Student: A tryptophan sits on a loop near the end of this target, a bacterial DUF4440 domain-containing protein. How does our minibinder meet it?

Target: MMLNNQSRMAQKLDLPLMSILALSFINCSPLNSLSALAADGKAVKDECHVTCVDPHAACVESQRVIDTLHEMAKAINKGDFEHFAEYFDENVTTFDDVTKQLLVGKKQVIDRIKERYEQSVQASETHAVSYTIYQPYAKVHGNTATVTCVLRKVMGGKHPVVFESHDTKVFVKEGDKWKELHSQGLWKKVSS

Starting binder: MTFKEIVKQMTAEEVDQLIRKYKKELAESGDSQEKKELKEGLNILYKQLIYLLYVKGNSISQF

Predicted starting complex, target first:
């Protein structure tokens, strides 16, 4: 009987926890911003020399960044977080969705993404979640790229729940690979 | 009040913290009935957290 279980879980609630949580969220220090971004001034476009006339299909390097986005989605759709993490810079940053504080570092960022993925899988009707990149756009400036896209997340089920986020990202080229250096967007439900 | 009713009044921060507490208790539990109850409670918490973060339109995408 669900009533018995819910009554027992209510008894396990720690009433002082709610007071402690309120106090523990007093923010104290700013963080070291390692994402000091090189607004390289765009003086030279030598690194992007393709005949790209469509803003969504820019130069060769812009297409490589876009391909990387799709590969990141493929990795997370498989639940392969070891492979997914390979697309992130060691000092990647994002803002935490609960505390709103800056998260710095690949481990923290990937751990949070993995937590939300796993929680979403468990909360979906079919225990299935998928991500798709729409409208990707990348503009390359030397070894840095700015990226925008629509990230679509589907929580599977008989009545799937769909969210979209208009994302802004920064990528950095490390060797021959583009890696995410920063990402931010805001989830909104778009259909159910 | 039922557990579900209490959880609906919680903030995302409070729900996130309770999830961490229940996951720790689940990992340490050796009792199958307690594990079942913790898993059911976690499912309620996961659904509420997803609602608070994604449906209300204030959740930051970190991907």
């Amino acid at each position: 009987m669900m009533l018995n279980n819910q009554s027992r879980m209510a008894q396990k609630l720690d009433l002082p926890l709610m007071s402690i949580l309120a106090l523990s969220f007093i923010n104290c220090s700013p963080l070291n911003s390692l994402s000091a971004l090189a607004a390289d001034g765009k003086a030279v476009k030598d690194e992007c020399h393709v005949t790209c006339v469509d803003p969504h299909a820019a130069c060769v390097e812009s297409q490589r960044v876009i391909d990387t986005l799709h590969e990141m989605a493929k990795a997370i759709n498989k639940g392969d977080f070891e492979h997914f993490a390979e697309y992130f810079d060691e000092n990647v940053t994002t803002f935490d969705d609960v505390t709103k504080q800056l998260l710095v570092g690949k481990k923290q960022v990937i751990d949070r993404i993995k937590e939300r993925y796993e929680q979403s899988v468990q909360a979906s009707e079919t225990h299935a979640v998928s991500y798709t990149i729409y409208q990707p756009y990348a503009k390359v400036h030397g070894n840095t790229a700015t990226v925008t896209c629509v990230l679509r997340k589907v929580m599977g089920g008989k009545h799937p729940v769909v969210f979209e986020s208009h994302d802004t990202k920064v990528f950095v080229k490390e060797g021959d690979k583009w890696k995410e250096l920063h990402s931010q967007g805001l989830w909104k439900k778009v259909s159910s | 009040m039922t557990f579900k009713e209490i959880v609906k009044q919680m903030t995302a921060e409070e729900v996130d913290q309770l999830i961490r507490k229940y996951k720790k208790e689940l990992a340490e539990s050796g009792d199958s009935q307690e594990k079942k109850e913790l898993k059911e409670g976690l499912n309620i918490l996961y659904k509420q957290l997803i609602y608070l973060l994604y449906v209300k339109g204030n959740s930051i995408s970190q991907f």

Tutor: The binder has three helices and a tail. Its third helix and tail lie against that tryptophan, the target's W187, and its terminal F63 sits among the target's M72, I76, F84, Y131 and L151. All structures and outcomes here come from computer prediction, not from experiment.

Student: What does F3V+S59Y do to the binder?

Tutor: Predicted affinity stays about level. In the tail, Y59 adds hydrogen bonds to the target's S120 and K153 and packs against F163 and W187. However, the pose shifts, and V3 in the first helix loses the target's Q6, M9 and A10. Gains and losses may cancel. The start remains the working design.

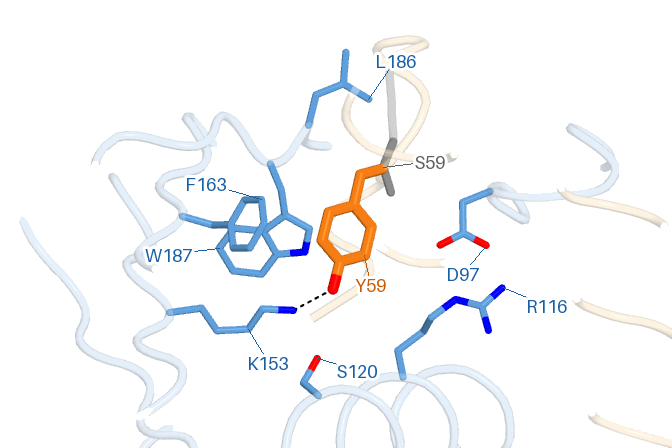
S59Y, with the old side chain gray, the new one orange and target residues, including S120, K153, F163 and W187, blue. The close-ups each come from a single predicted structure, whose polar contacts are dashed; some don't hold up in repeat predictions, and the text doesn't count them.

Student: And Y46W, in the third helix?

Tutor: It scores below the start. Either ring rests on the target's Q119 and Q122, so the contacts don't explain the drop.

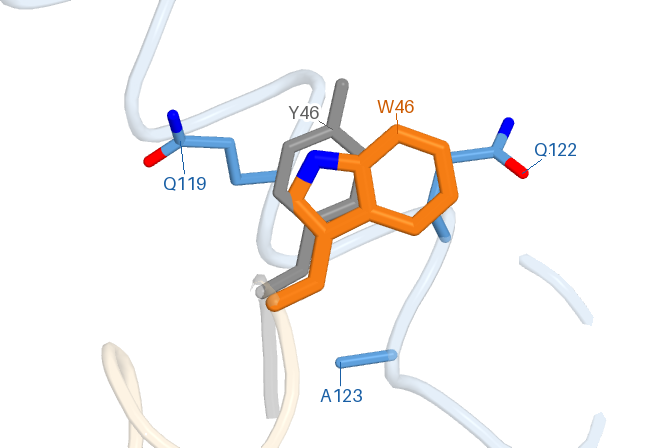
Y46W beside target Q119, Q122 and A123.

Student: What about K21R+E34L, in the second and third helices?

Tutor: Computed binding hardly moves, and neither is kept. Leucine gives up E34's salt bridge to the target's K12, and R21 finds no lasting partner. The binder's N-terminus also lets go of the target's Q6, so these contacts seem dispensable.

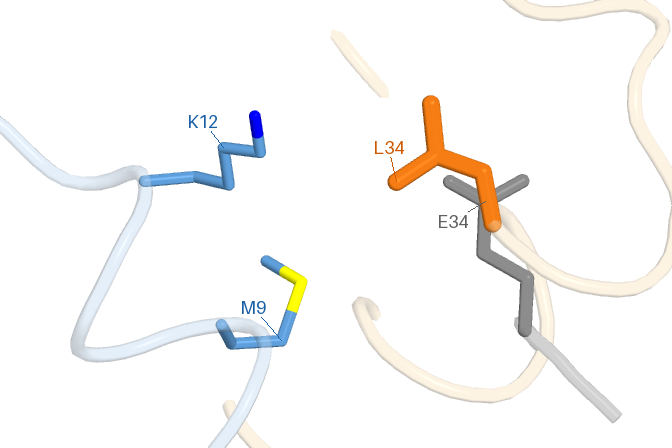
E34L with target M9 and K12.

Student: How does D16E+I60N fare?

Tutor: Predicted affinity increases, and this becomes the working design. In the second helix, the longer E16 keeps the salt bridges to the target's R112 and R116, although it nears the like-charged E115. In the tail, N60 still touches the target's D97 but leaves F95, while neighbouring S59 gains a hydrogen bond to D97. A polar residue may suit this spot, but either mutation could be responsible.

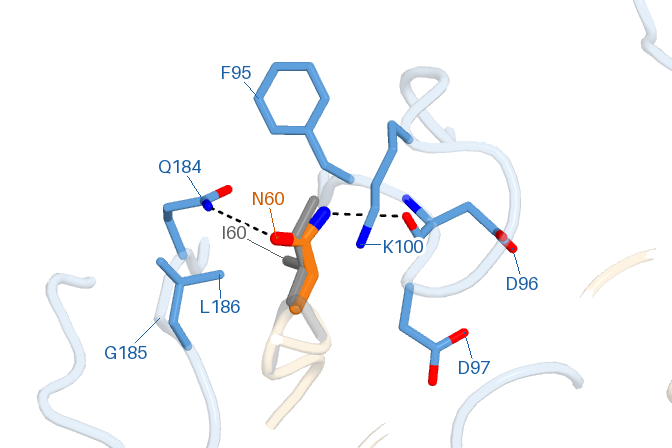
I60N near target F95, D97, Q184 and G185.

Student: Does Q17F, in the second helix, change anything?

Tutor: Computed binding goes down sharply. Q17 has no persistent target contact, and the variant can't be placed reliably, so the cause is unclear.

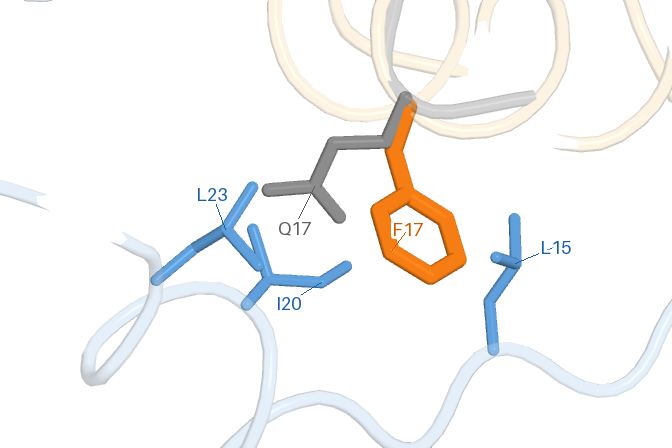
Q17F overlaid on the earlier pose, with target L15, I20 and L23.

Student: What happens with E16L+I50V?

Tutor: The pair scores below the working design. L16 touches the target's V98 but cannot form salt bridges with its arginines. In the third helix, the smaller V50 keeps the target's A123 and M155 but loses S120. Either loss could matter.

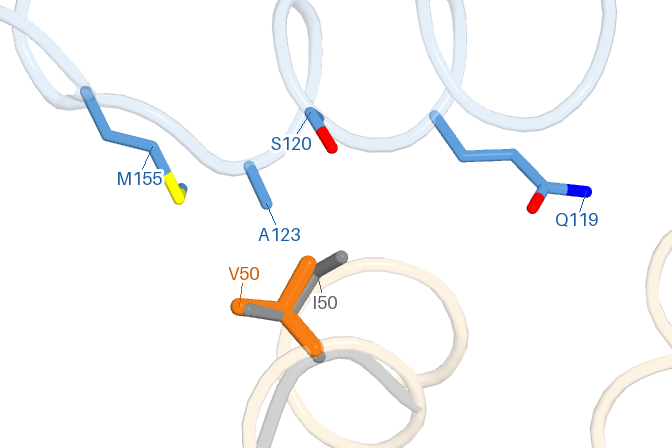
I50V among target Q119, S120, A123 and M155.

Student: And Y46F?

Tutor: Predicted affinity decreases steeply. F46 still lies on the target's Q119 and Q122 but no longer reaches A123. Tryptophan also falls short here, so tyrosine's shape and hydroxyl may suit this polar surface, though no hydrogen bond from it appears.

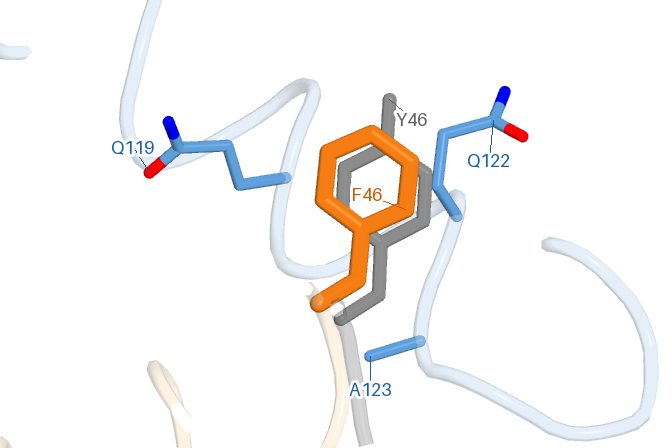
Y46F next to target Q119, Q122 and A123.

Student: What comes of E25M, in the second helix?

Tutor: It scores far above the working design and replaces it. E25 only grazes the target's K12, and M25 has no consistent contact, so the effect is probably indirect. The pose shifts, bringing the binder's E16 onto the target's V98, L53 onto D97 and Y54 onto K153. N60 leaves the target's D97 and now hydrogen-bonds to T94 and the backbone of F95 and G185.

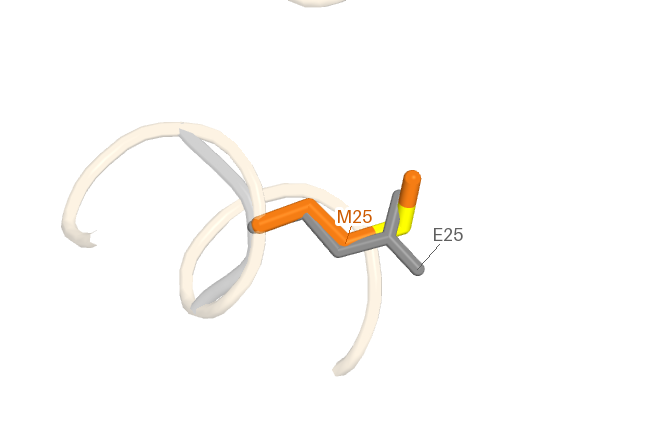
E25M, with the old binder overlaid on the new pose and no target residue near enough to draw.

Student: How about V7W, in the first helix?

Tutor: Computed binding goes down a long way. Neither residue holds the target, but the pose moves, and the binder's N60 trades its hydrogen bonds to the target's T94 and G185 for one to Q184. The bulky ring may disturb the tail from a distance.

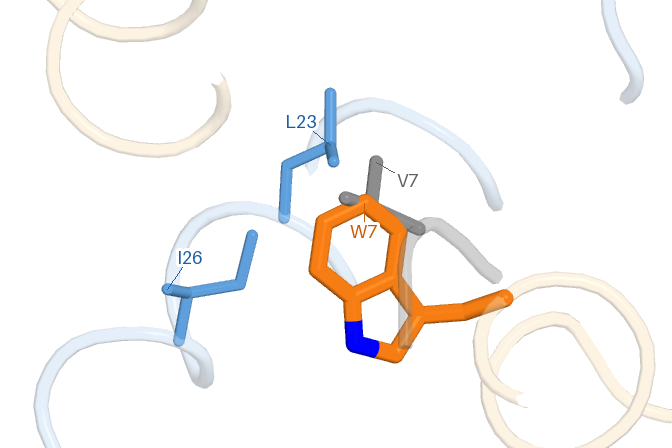
V7W near target L23 and I26, with the old binder overlaid on the new pose.

Student: What does F3V do alone?

Tutor: Predicted affinity decreases. F3 rests on the target's M2, whereas V3 meets L17 in a shifted pose. The larger ring may help seat the binder, and Y59 could have masked its loss in the earlier step.

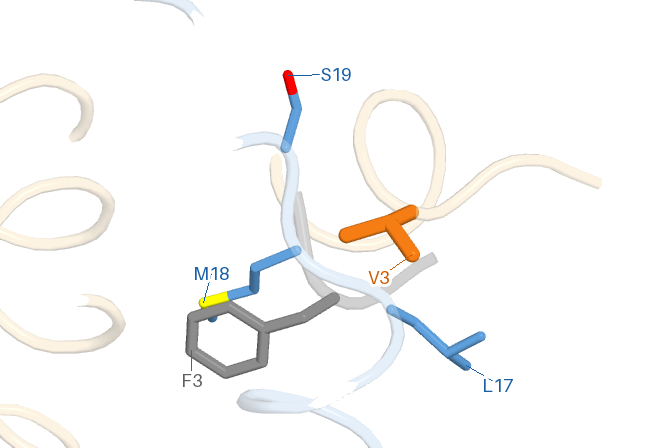
F3V near target L17, M18 and S19, with the old binder overlaid on the new pose.

Student: And E16K+L49K?

Tutor: That scores far below the working design, with no dependable pose. E16 pairs with the target's R112 and R116, and L49, in the third helix, just brushes R116 and Q119. Lysines there would plausibly be repelled by the arginines, though their separate effects are unknown.

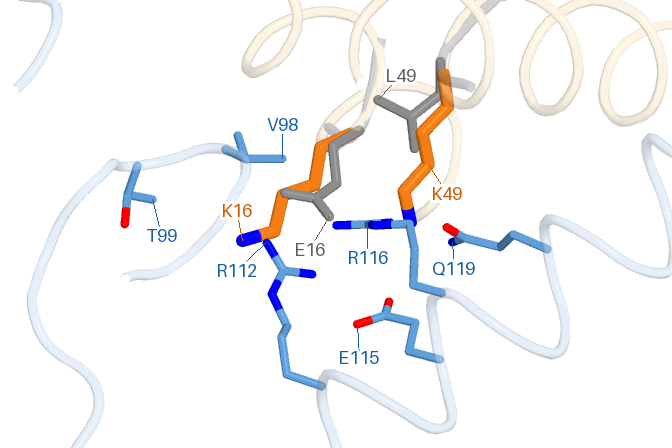
E16K+L49K overlaid on the earlier pose, with target R112, E115, R116 and Q119.

Student: What about Q62E+F63Y, at the tip of the tail?

Tutor: Computed binding goes down heavily, and the pose changes. E62 abandons the target's T94, F95 and D97 for a salt bridge with K169, close to the like-charged E180. Y63 keeps much of the pocket but loses the target's M72, and its backbone bonds switch from K169 and S183 to Y131 and K153. The new charge or the hydroxyl in a greasy pocket may displace the tail.

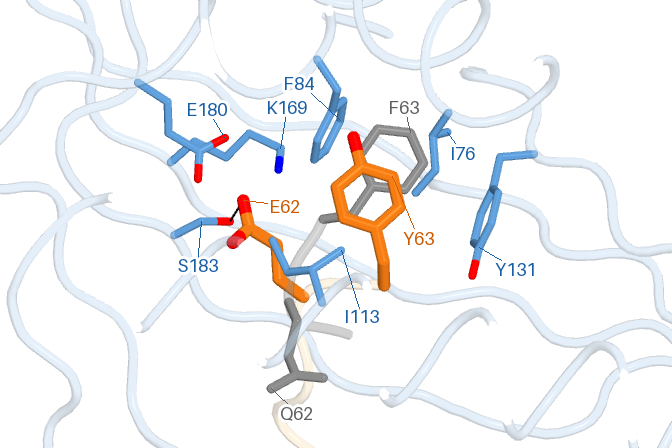
Q62E+F63Y with target I76, F84, Y131, K169 and E180, the old binder overlaid on the new pose.

Student: How does N58D+N60S, also in the tail, compare?

Tutor: There is a large decrease in predicted affinity. The backbone of D58 gains a hydrogen bond to the target's K100, but S60 retains only the bond to F95, losing T94, Q184 and G185. Serine may be too short to bridge them, although D58 could contribute too.

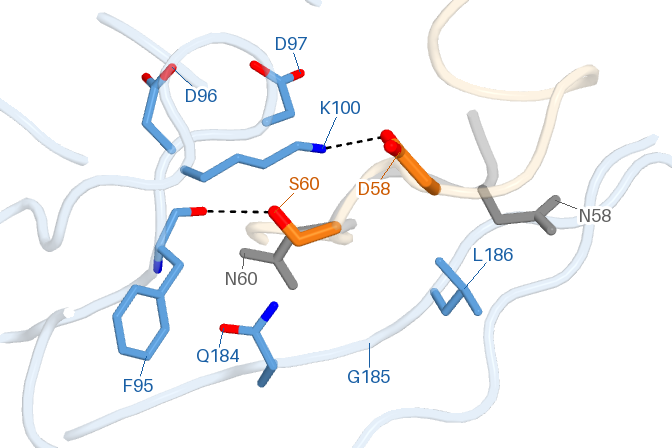
N58D+N60S near target F95, K100, Q184 and G185.

Student: And L53I, in the third helix?

Tutor: It scores below the working design. Both isomers touch the target's D97, V98 and R116, so the contacts offer no explanation. Isoleucine's branching near the backbone may fit the helix less well.

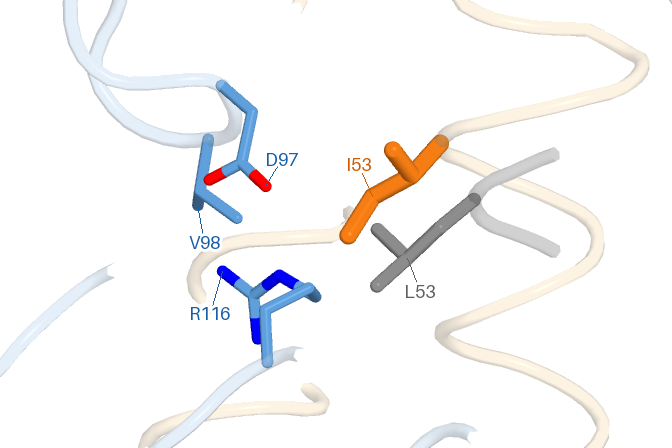
L53I against target D97, V98 and R116.

Student: What follows from Y22F+N58K?

Tutor: Computed binding goes down markedly. In the second helix, F22 picks up the target's M18, while K58, like N58, merely skims L186 and W187. The pose shifts, and the binder's N60 loses the target's T94, Q184 and G185. That may be the cost, but neither mutation can be singled out.

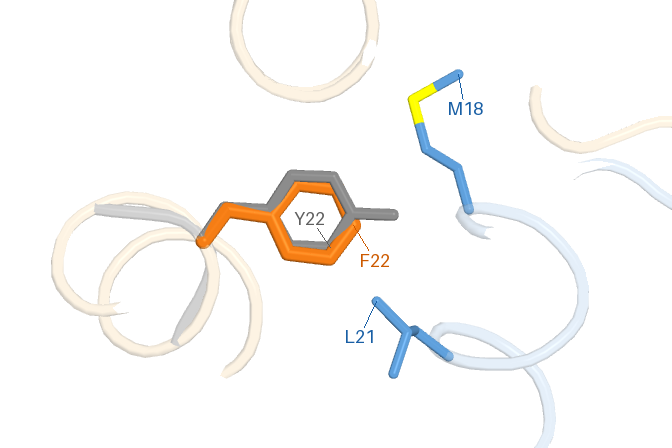
Y22F near target M18 and L21, with the old binder overlaid on the new pose.

Student: And I6K+E13W, in the first and second helices?

Tutor: Predicted affinity is essentially unchanged, so neither is kept. I6 hardly reaches the target's S7, and K6 has no stable contact. W13 lies on the target's V98 just as E13 does, with no evident benefit from the larger surface.

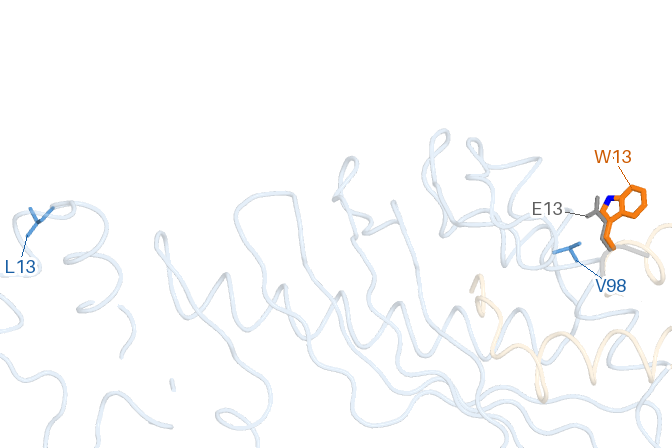
E13W with target L13 and V98.

Student: Which design comes out best overall?

Tutor: D16E+E25M+I60N, which scores far above the start and has a confidently predicted interface.

Final binder: MTFKEIVKQMTAEEVEQLIRKYKKMLAESGDSQEKKELKEGLNILYKQLIYLLYVKGNSNSQF

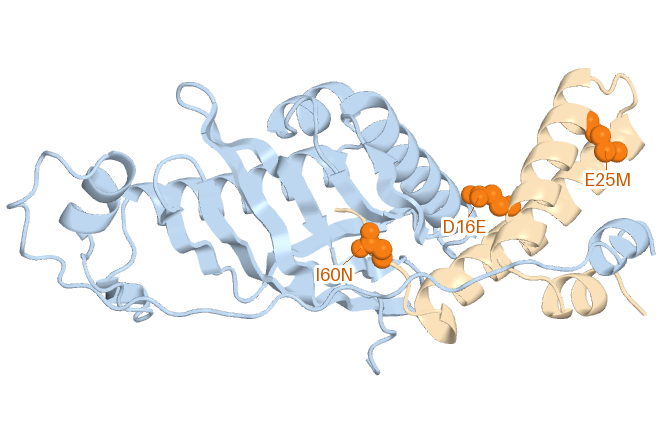
The final complex, with the target pale blue, the binder pale orange and the mutated side chains as orange spheres.

Student: So what does this target want?

Tutor: The predictions favor a tail that ends with F63 in the target's hydrophobic pocket and is held by polar residues. The binder's S59 and S61 pair with the target's backbone at W187 and G185, N60 bridges T94, F95 and G185, and neutral Q62 bonds to F95.

In the helices, they favor tyrosine at 46 against the target's Q119 and Q122, leucine at 53 beside V98, and an acid at 16 facing R112 and R116. The binder's I50 and Y54 cover the patch around the target's F163. Phenylalanine at 3 and methionine at 25 also help, the latter apparently indirectly.

The models argue against W7, F17, and swapping Y46 or L53 for the look-alikes tried. With less certainty, since these mutations come in pairs, avoid lysines facing the target's arginines, shorter side chains at 50 and 60, and added charge or a hydroxyl at the tail's tip.